A lone tyrosine sits among alanines and acidic side chains at a largely helical site near the C-terminus of the target, a DUF2267 domain-containing protein from Pseudonocardiaceae.

Target: MQYDTFISTVRDSGELPDQSAADRAVRSTLRVLGSRLAGGMPGNLASQLPGDLGEALPATGGGERFDVDGFYDRVADDEGVPRADARRHARATLATIAVAVTDEEYAHLAAQLPGEYADLLQTDLVRHR

Starting minibinder, 67 residues: MSREEEILEMLKPVVIKAIEENPDIDGEEIYKIMKRLLKELGVDDRQAGRIVLELILFFLSLMAARQ

Backbone model:
């Protein structure tokens, strides 16, 4: 996926006002995600992101432990937006990552997160089971 | 039902049983078990990636329900 397509996809699904706001929202989510992930996962993820978006991720994960509410609080603080907006932006970003990276990479990412992160990772999917 | 859907439905009970046998099991262990099983079933890497993703998301939904 090309950089412009990635950012436009996040802008549209995240209801962001422009490309600059969407770019900032994406990078804020990536920084917080990198602090939550462990080991080499942020570097692997960064290698599959378009443009220079991977620069928002550290080479190795911070391994910090916080729940999904803590995730959204950190995104809100980093981005400078209300928590509700941060949640919408983060969910849009993860949905776009799921399309942009391999299914194996996204599965491995999801495997590192506890169950309450289902809110972040499954936001647009209604389980019809 | 597609072949991919058949494999997914066959492996969901295995995820449930793994949780029952080890209630403290984490997603990384589920990931390893599922990758090994998909390799043994002869599933190609791309299709295996899609299936393991669905199984991890299934696992997370179960853990979220347990709180």
């Amino acid at each position: 996926m090309q950089y412009d397509t990635f950012i436009s996809t996040v802008r549209d699904s995240g209801e962001l006002p422009d490309q600059s706001a969407a770019d900032r929202a994406v990078r804020s989510t990536l920084r917080v995600l990198g602090s939550r992930l462990a080991g080499g996962m942020p570097g692997n993820l960064a290698s599959q992101l378009p443009g220079d978006l991977g620069e928002a991720l550290p080479a190795t994960g911070g391994g910090e432990r916080f729940d999904v509410d803590g995730f959204y609080d950190r995104v809100a603080d980093d981005e400078g937006v209300p928590r509700a907006d941060a949640r919408r932006h983060a969910r849009a970003t993860l949905a776009t990552i799921a399309v942009a990276v391999t299914d194996e990479e996204y599965a491995h990412l999801a495997a590192q997160l506890p169950g309450e992160y289902a809110d972040l990772l499954q936001t647009d999917l209604v389980r019809h089971r | 039902m597609s072949r991919e859907e058949e494999i997914l439905e066959m492996l969901k009970p295995v995820v449930i049983k793994a949780i029952e046998e080890n209630p403290d099991i984490d997603g990384e262990e589920i990931y390893k078990i599922m990758k090994r099983l998909l390799k043994e079933l002869g599933v190609d890497d791309r299709q295996a990636g899609r299936i393991v993703l669905e199984l991890i998301l299934f696992f997370l939904s179960l853990m979220a329900a347990r709180q």

Binder helix 3 lay along the target's Tyr106, Ala107 and Ala110, while helix 2 reached Glu104, His108 and Ala111. All structures and binding effects here came from computation, not experiment. Each design mutated the reference, the best binder up to that point.

## Design 1: Y31I, G49L, R50S

Tyr31, in helix 2, hydrogen-bonded to target Glu104 and packed against Ala107 and His108. In helix 3, Gly49 grazed target Asp103 and Glu104, and Arg50 leaned on Asp103. The mutations were predicted to weaken binding greatly. No reliable complex emerged, and no single mutation could be blamed.

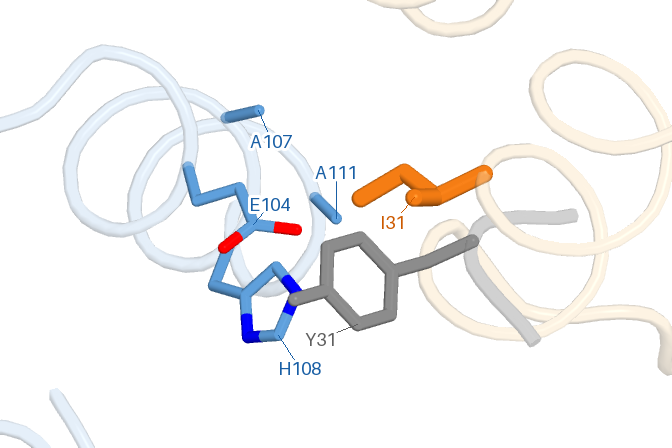
Y31I near target Glu104, Ala107, His108 and Ala111, with the old side chain gray, the new orange and the target blue. Each close-up shows one of several predicted models, with close polar atoms joined by dashes; the text goes by what most predictions agree on, which may be fewer bonds.

## Design 2: E28D

Glu28, in helix 2, made a backbone hydrogen bond with target Ala111 and also bonded to Gln112. The modelled interaction got weaker. Aspartate only brushed Ala111, probably being too short to preserve that arrangement.

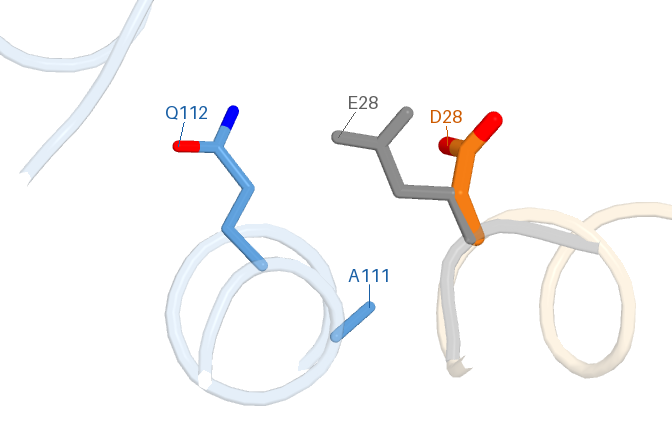
E28D beside target Ala111 and Gln112.

## Design 3: S61E

Ser61, in helix 3, hardly reached target Gln122. This mutation was predicted to strengthen binding and entered the reference. Glutamate packed against Gln122 and hydrogen-bonded to it, its extra reach apparently outweighing the loss of binder Leu57's backbone bond to that residue.

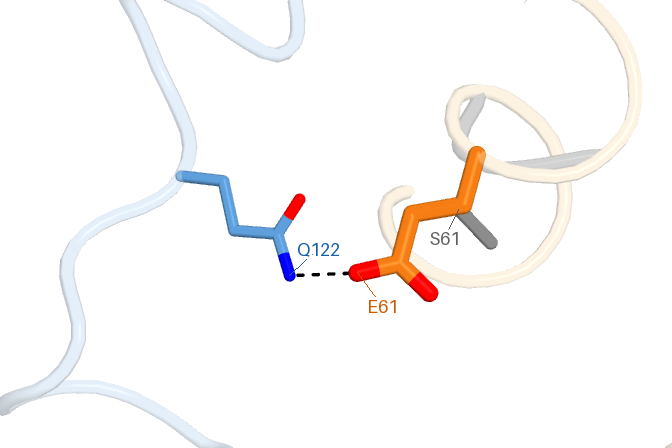
S61E beside target Gln122.

## Design 4: L60F

Leu60, in helix 3, rested on target Ala110 and Gly115. Predicted binding became much weaker. Phenylalanine kept those contacts and added Leu121, but binder Ala64 left Gly115, suggesting that the ring disturbed a close fit.

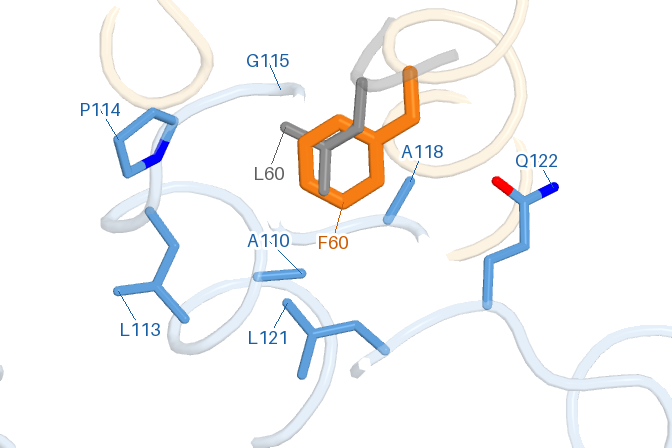
L60F among target Ala110, Gly115 and Leu121.

## Design 5: G49S

Gly49 lay just within reach of target Asp103 and Glu104. The modelled interaction strengthened, making this the reference. Serine packed against both, perhaps filling a small gap, although binder Tyr31 and Lys35 lost their polar bonds to Glu104.

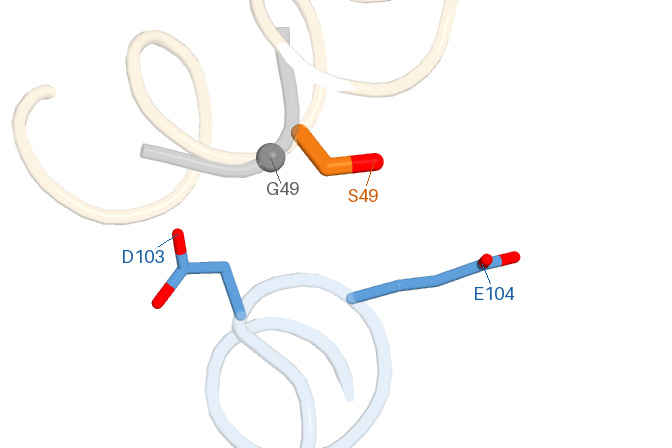
G49S beside target Asp103 and Glu104.

## Design 6: E54R, L60F, E61D

Along helix 3, Glu54 touched target Arg127, Leu60 met Ala110 and Thr123, and Glu61 had a hydrogen bond to Thr123 and a salt bridge to Arg127. Predicted binding weakened sharply. No dependable pose was found. L60F had fared badly alone, and charge repulsion at 54 or shorter reach at 61 may have contributed.

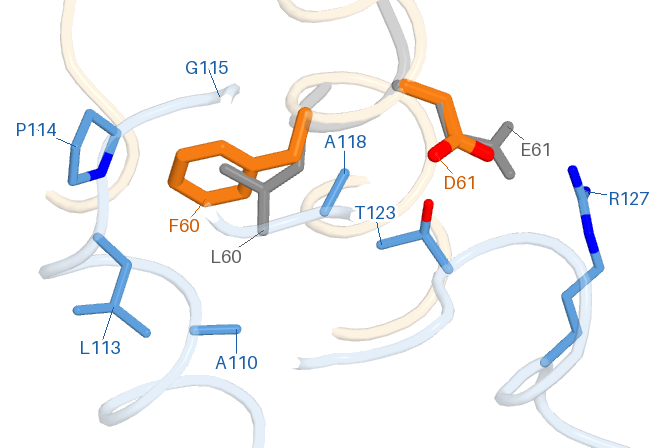
L60F and E61D overlaid on the reference pose, near target Ala110, Thr123 and Arg127.

## Design 7: E6I

Glu6, in helix 1, had no lasting contact with the target. The mutation was predicted to weaken binding. Isoleucine made none either, and binder Arg50 left target Asp103, an indirect effect that the contacts did not explain.

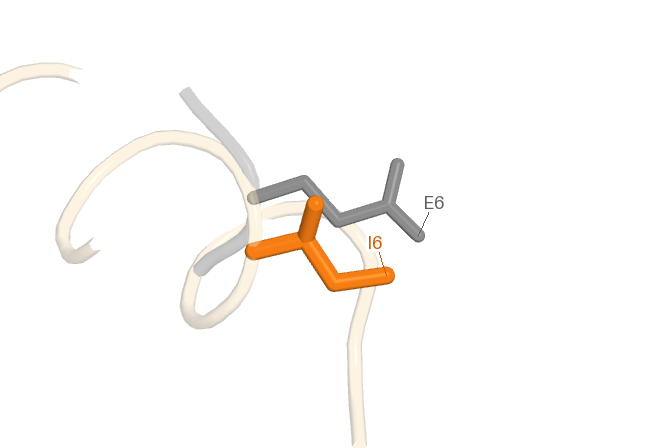
E6I, with no target residue nearby.

## Design 8: E54A

Glu54 lay against target Arg127. The modelled interaction was essentially unchanged, and the reference stayed. Alanine lost the contact, which was therefore probably dispensable.

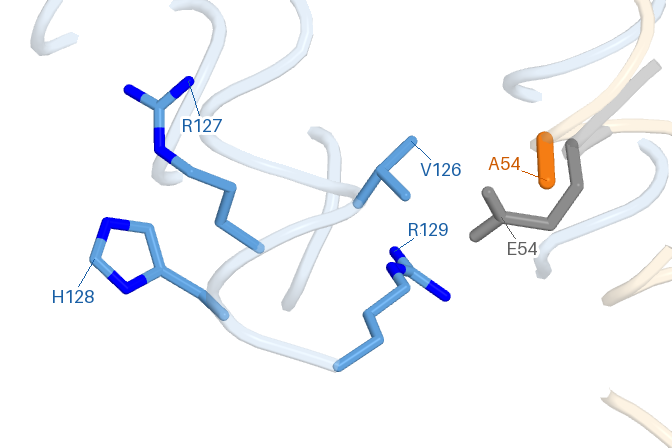
E54A near target Val126, Arg127 and Arg129.

## Design 9: I56F

Ile56, in helix 3, packed against target Ala110 and Ala111. A large drop in predicted binding followed. The binder had no convincing pose, likely because these small alanines let the helices approach too closely to admit a ring.

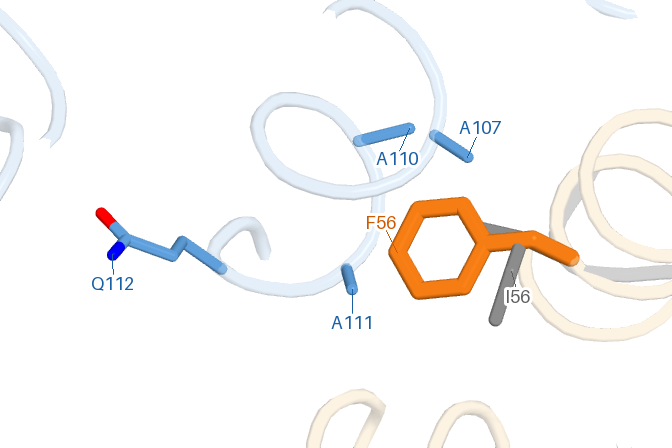
I56F overlaid on the reference pose, facing target Ala110 and Ala111.

## Design 10: D44E

Asp44, in a binder loop, made no steady target contact. Predicted binding stayed level, and the mutation was dropped. Glutamate kept the charge and likewise stayed clear of the target.

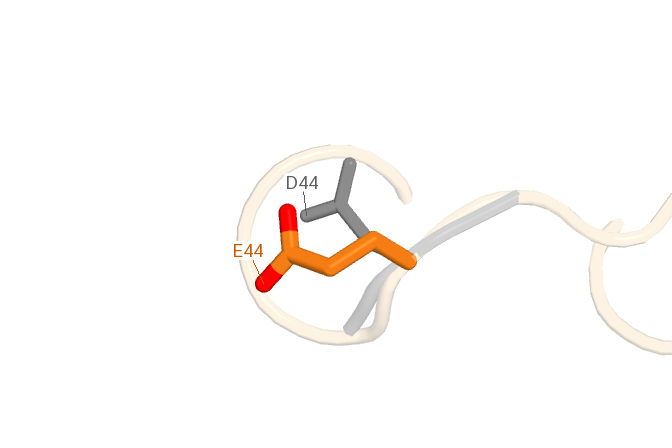
D44E, with no target residue in range.

## Design 11: E28D, S49A, E61P

Glu28 held target Ala111, Ser49 touched Asp103 and Glu104, and Glu61 bonded to Thr123 and Arg127. The modelled interaction got far weaker. No trustworthy pose remained. E28D had already been unfavorable alone, and proline may have distorted helix 3 besides removing its bonds at 61.

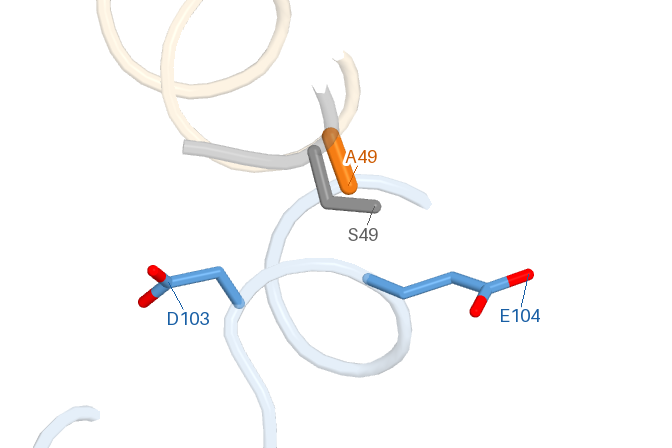
S49A overlaid on the reference pose, beside target Asp103 and Glu104.

## Design 12: E4K, L60Q, A64I

Glu4, in helix 1, was off the interface. Leu60 packed against target Ala110 and Thr123, while Ala64, late in helix 3, skimmed Gly115 and Ala118. Together the mutations were predicted to weaken binding greatly. Lys4 stayed clear, Gln60 hydrogen-bonded to target Gln122 and the Ala110 backbone, and both Gln60 and Ile64 met Gly115. The new bonds may not have repaid burying a polar group, though no mutation was isolated.

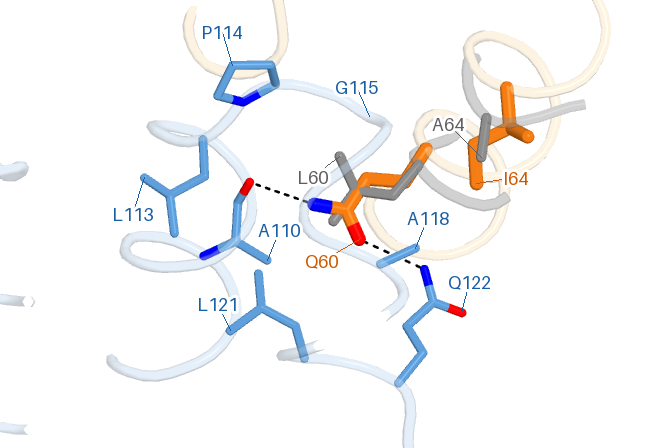
L60Q and A64I near target Ala110, Gly115 and Gln122.

## Design 13: S49Y, E54L, L57Y

In helix 3, Ser49 touched target Asp103 and Glu104, Glu54 met Arg127, and Leu57 lay on Thr123 and Val126. The modelled interaction weakened substantially. Binder Tyr49 gained a hydrogen bond to Glu104, Tyr57 reached target Tyr106, and Leu54 only grazed Val126. Binder Arg50 and Leu53 left Asp103 and Leu60 left Ala110, so the added bulk may have displaced the helix.

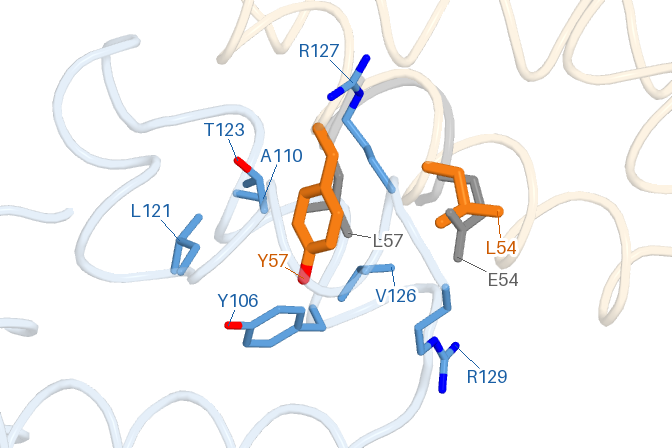
L57Y and E54L near target Tyr106, Thr123, Val126 and Arg127.

## Design 14: D45E, S49G, V52L

Within helix 3, Asp45 had no steady partner on the target, Ser49 packed against Asp103 and Glu104, and Val52 brushed Ala107. This combination was predicted to strengthen binding and became the reference. The new residues made little or no contact, but binder Glu28 bonded to target His108 in place of Tyr31, which regained Glu104 and packed against Ala111. Helix 2 may have settled better. Since serine had earlier beaten glycine at 49, the gain could not be pinned on that reversal.

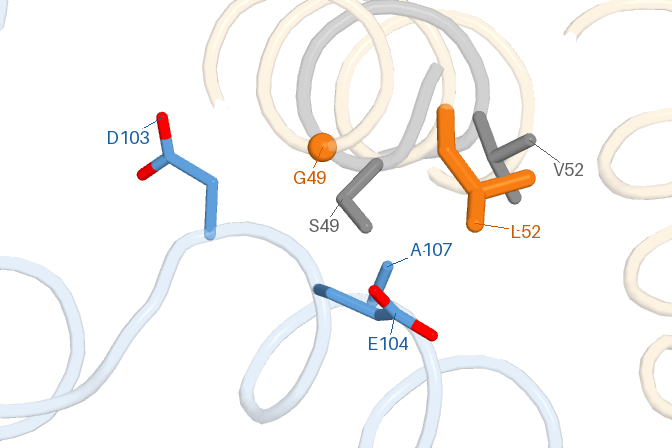
S49G and V52L near target Asp103, Glu104 and Ala107.

## Design 15: A64N

Ala64 rested on target Gly115. Predicted binding hardly moved, so alanine stayed. Asparagine also reached Ala118, but contact at this edge apparently added little.

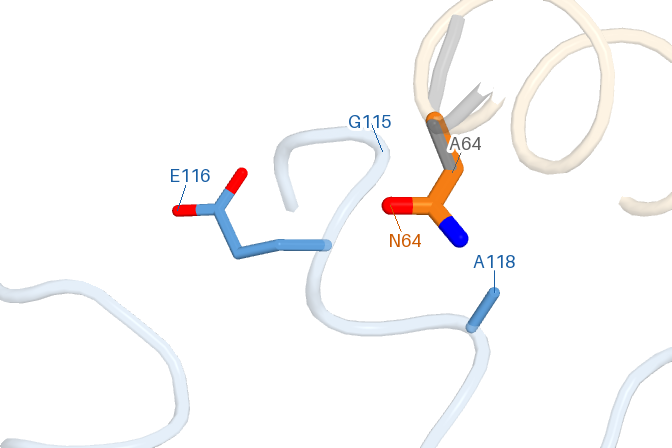
A64N near target Gly115, Glu116 and Ala118.

## Design 16: D44E

The loop residue Asp44 still had no stable target contact. The modelled interaction again held steady, leaving the reference in place. Glutamate also found no partner, which probably explained the indifference.

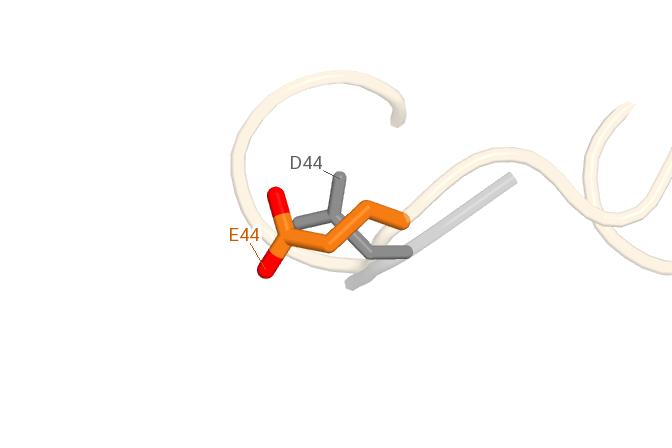
D44E, with no target residue close enough to draw.

## Design 17: R50D

Arg50 packed against target Asp103. The charge reversal was predicted to weaken binding severely. Aspartate put a negative charge beside Asp103, and the likely repulsion came with more distant losses: binder Leu57 left Gln122, and Leu60 left Gly115.

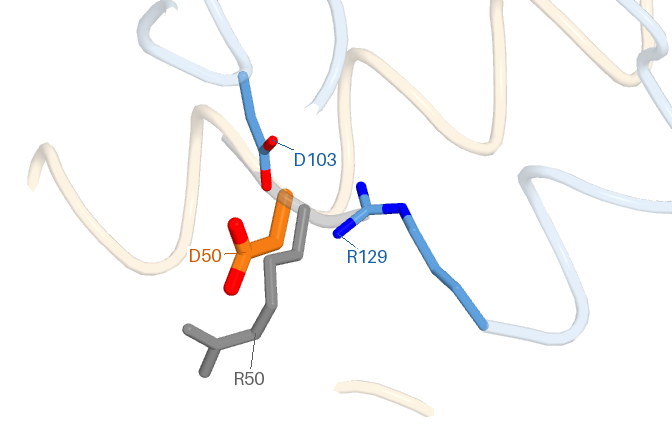
R50D near target Asp103 and Arg129.

## What the predictions favor

Design 14 was the best overall, carrying D45E, V52L and S61E, with position 49 back at glycine. Its modelled interface was confident, and its predicted binding far stronger than at the start.

Final sequence: MSREEEILEMLKPVVIKAIEENPDIDGEEIYKIMKRLLKELGVDERQAGRILLELILFFLELMAARQ

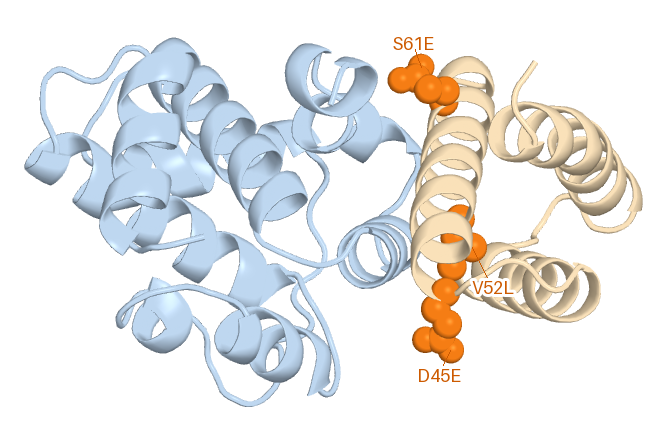
The final complex, with the target pale blue, the binder pale orange and side chains changed from the start as orange spheres.

The predictions favored an aliphatic face on helix 3: binder Leu53 against target Tyr106 and Ala107, Ile56 against Ala110 and Ala111, Leu57 against Gln122, and Leu60 against Ala110 and Gly115. Around it, they favored arginine at 50 beside target Asp103, and glutamate at 61, which ended up touching Gln122 and forming a salt bridge with Arg127. On helix 2, Glu28 held target His108 and Ala111, while Tyr31 and Lys35 bonded to Glu104.

The best designs kept glycine or serine at 49, and binder positions 44, 54 and 64 tolerated the single mutations tried. The predictions argued against phenylalanine at 56 or 60, aspartate at 28 or 50, and isoleucine at 6 despite its lack of target contact.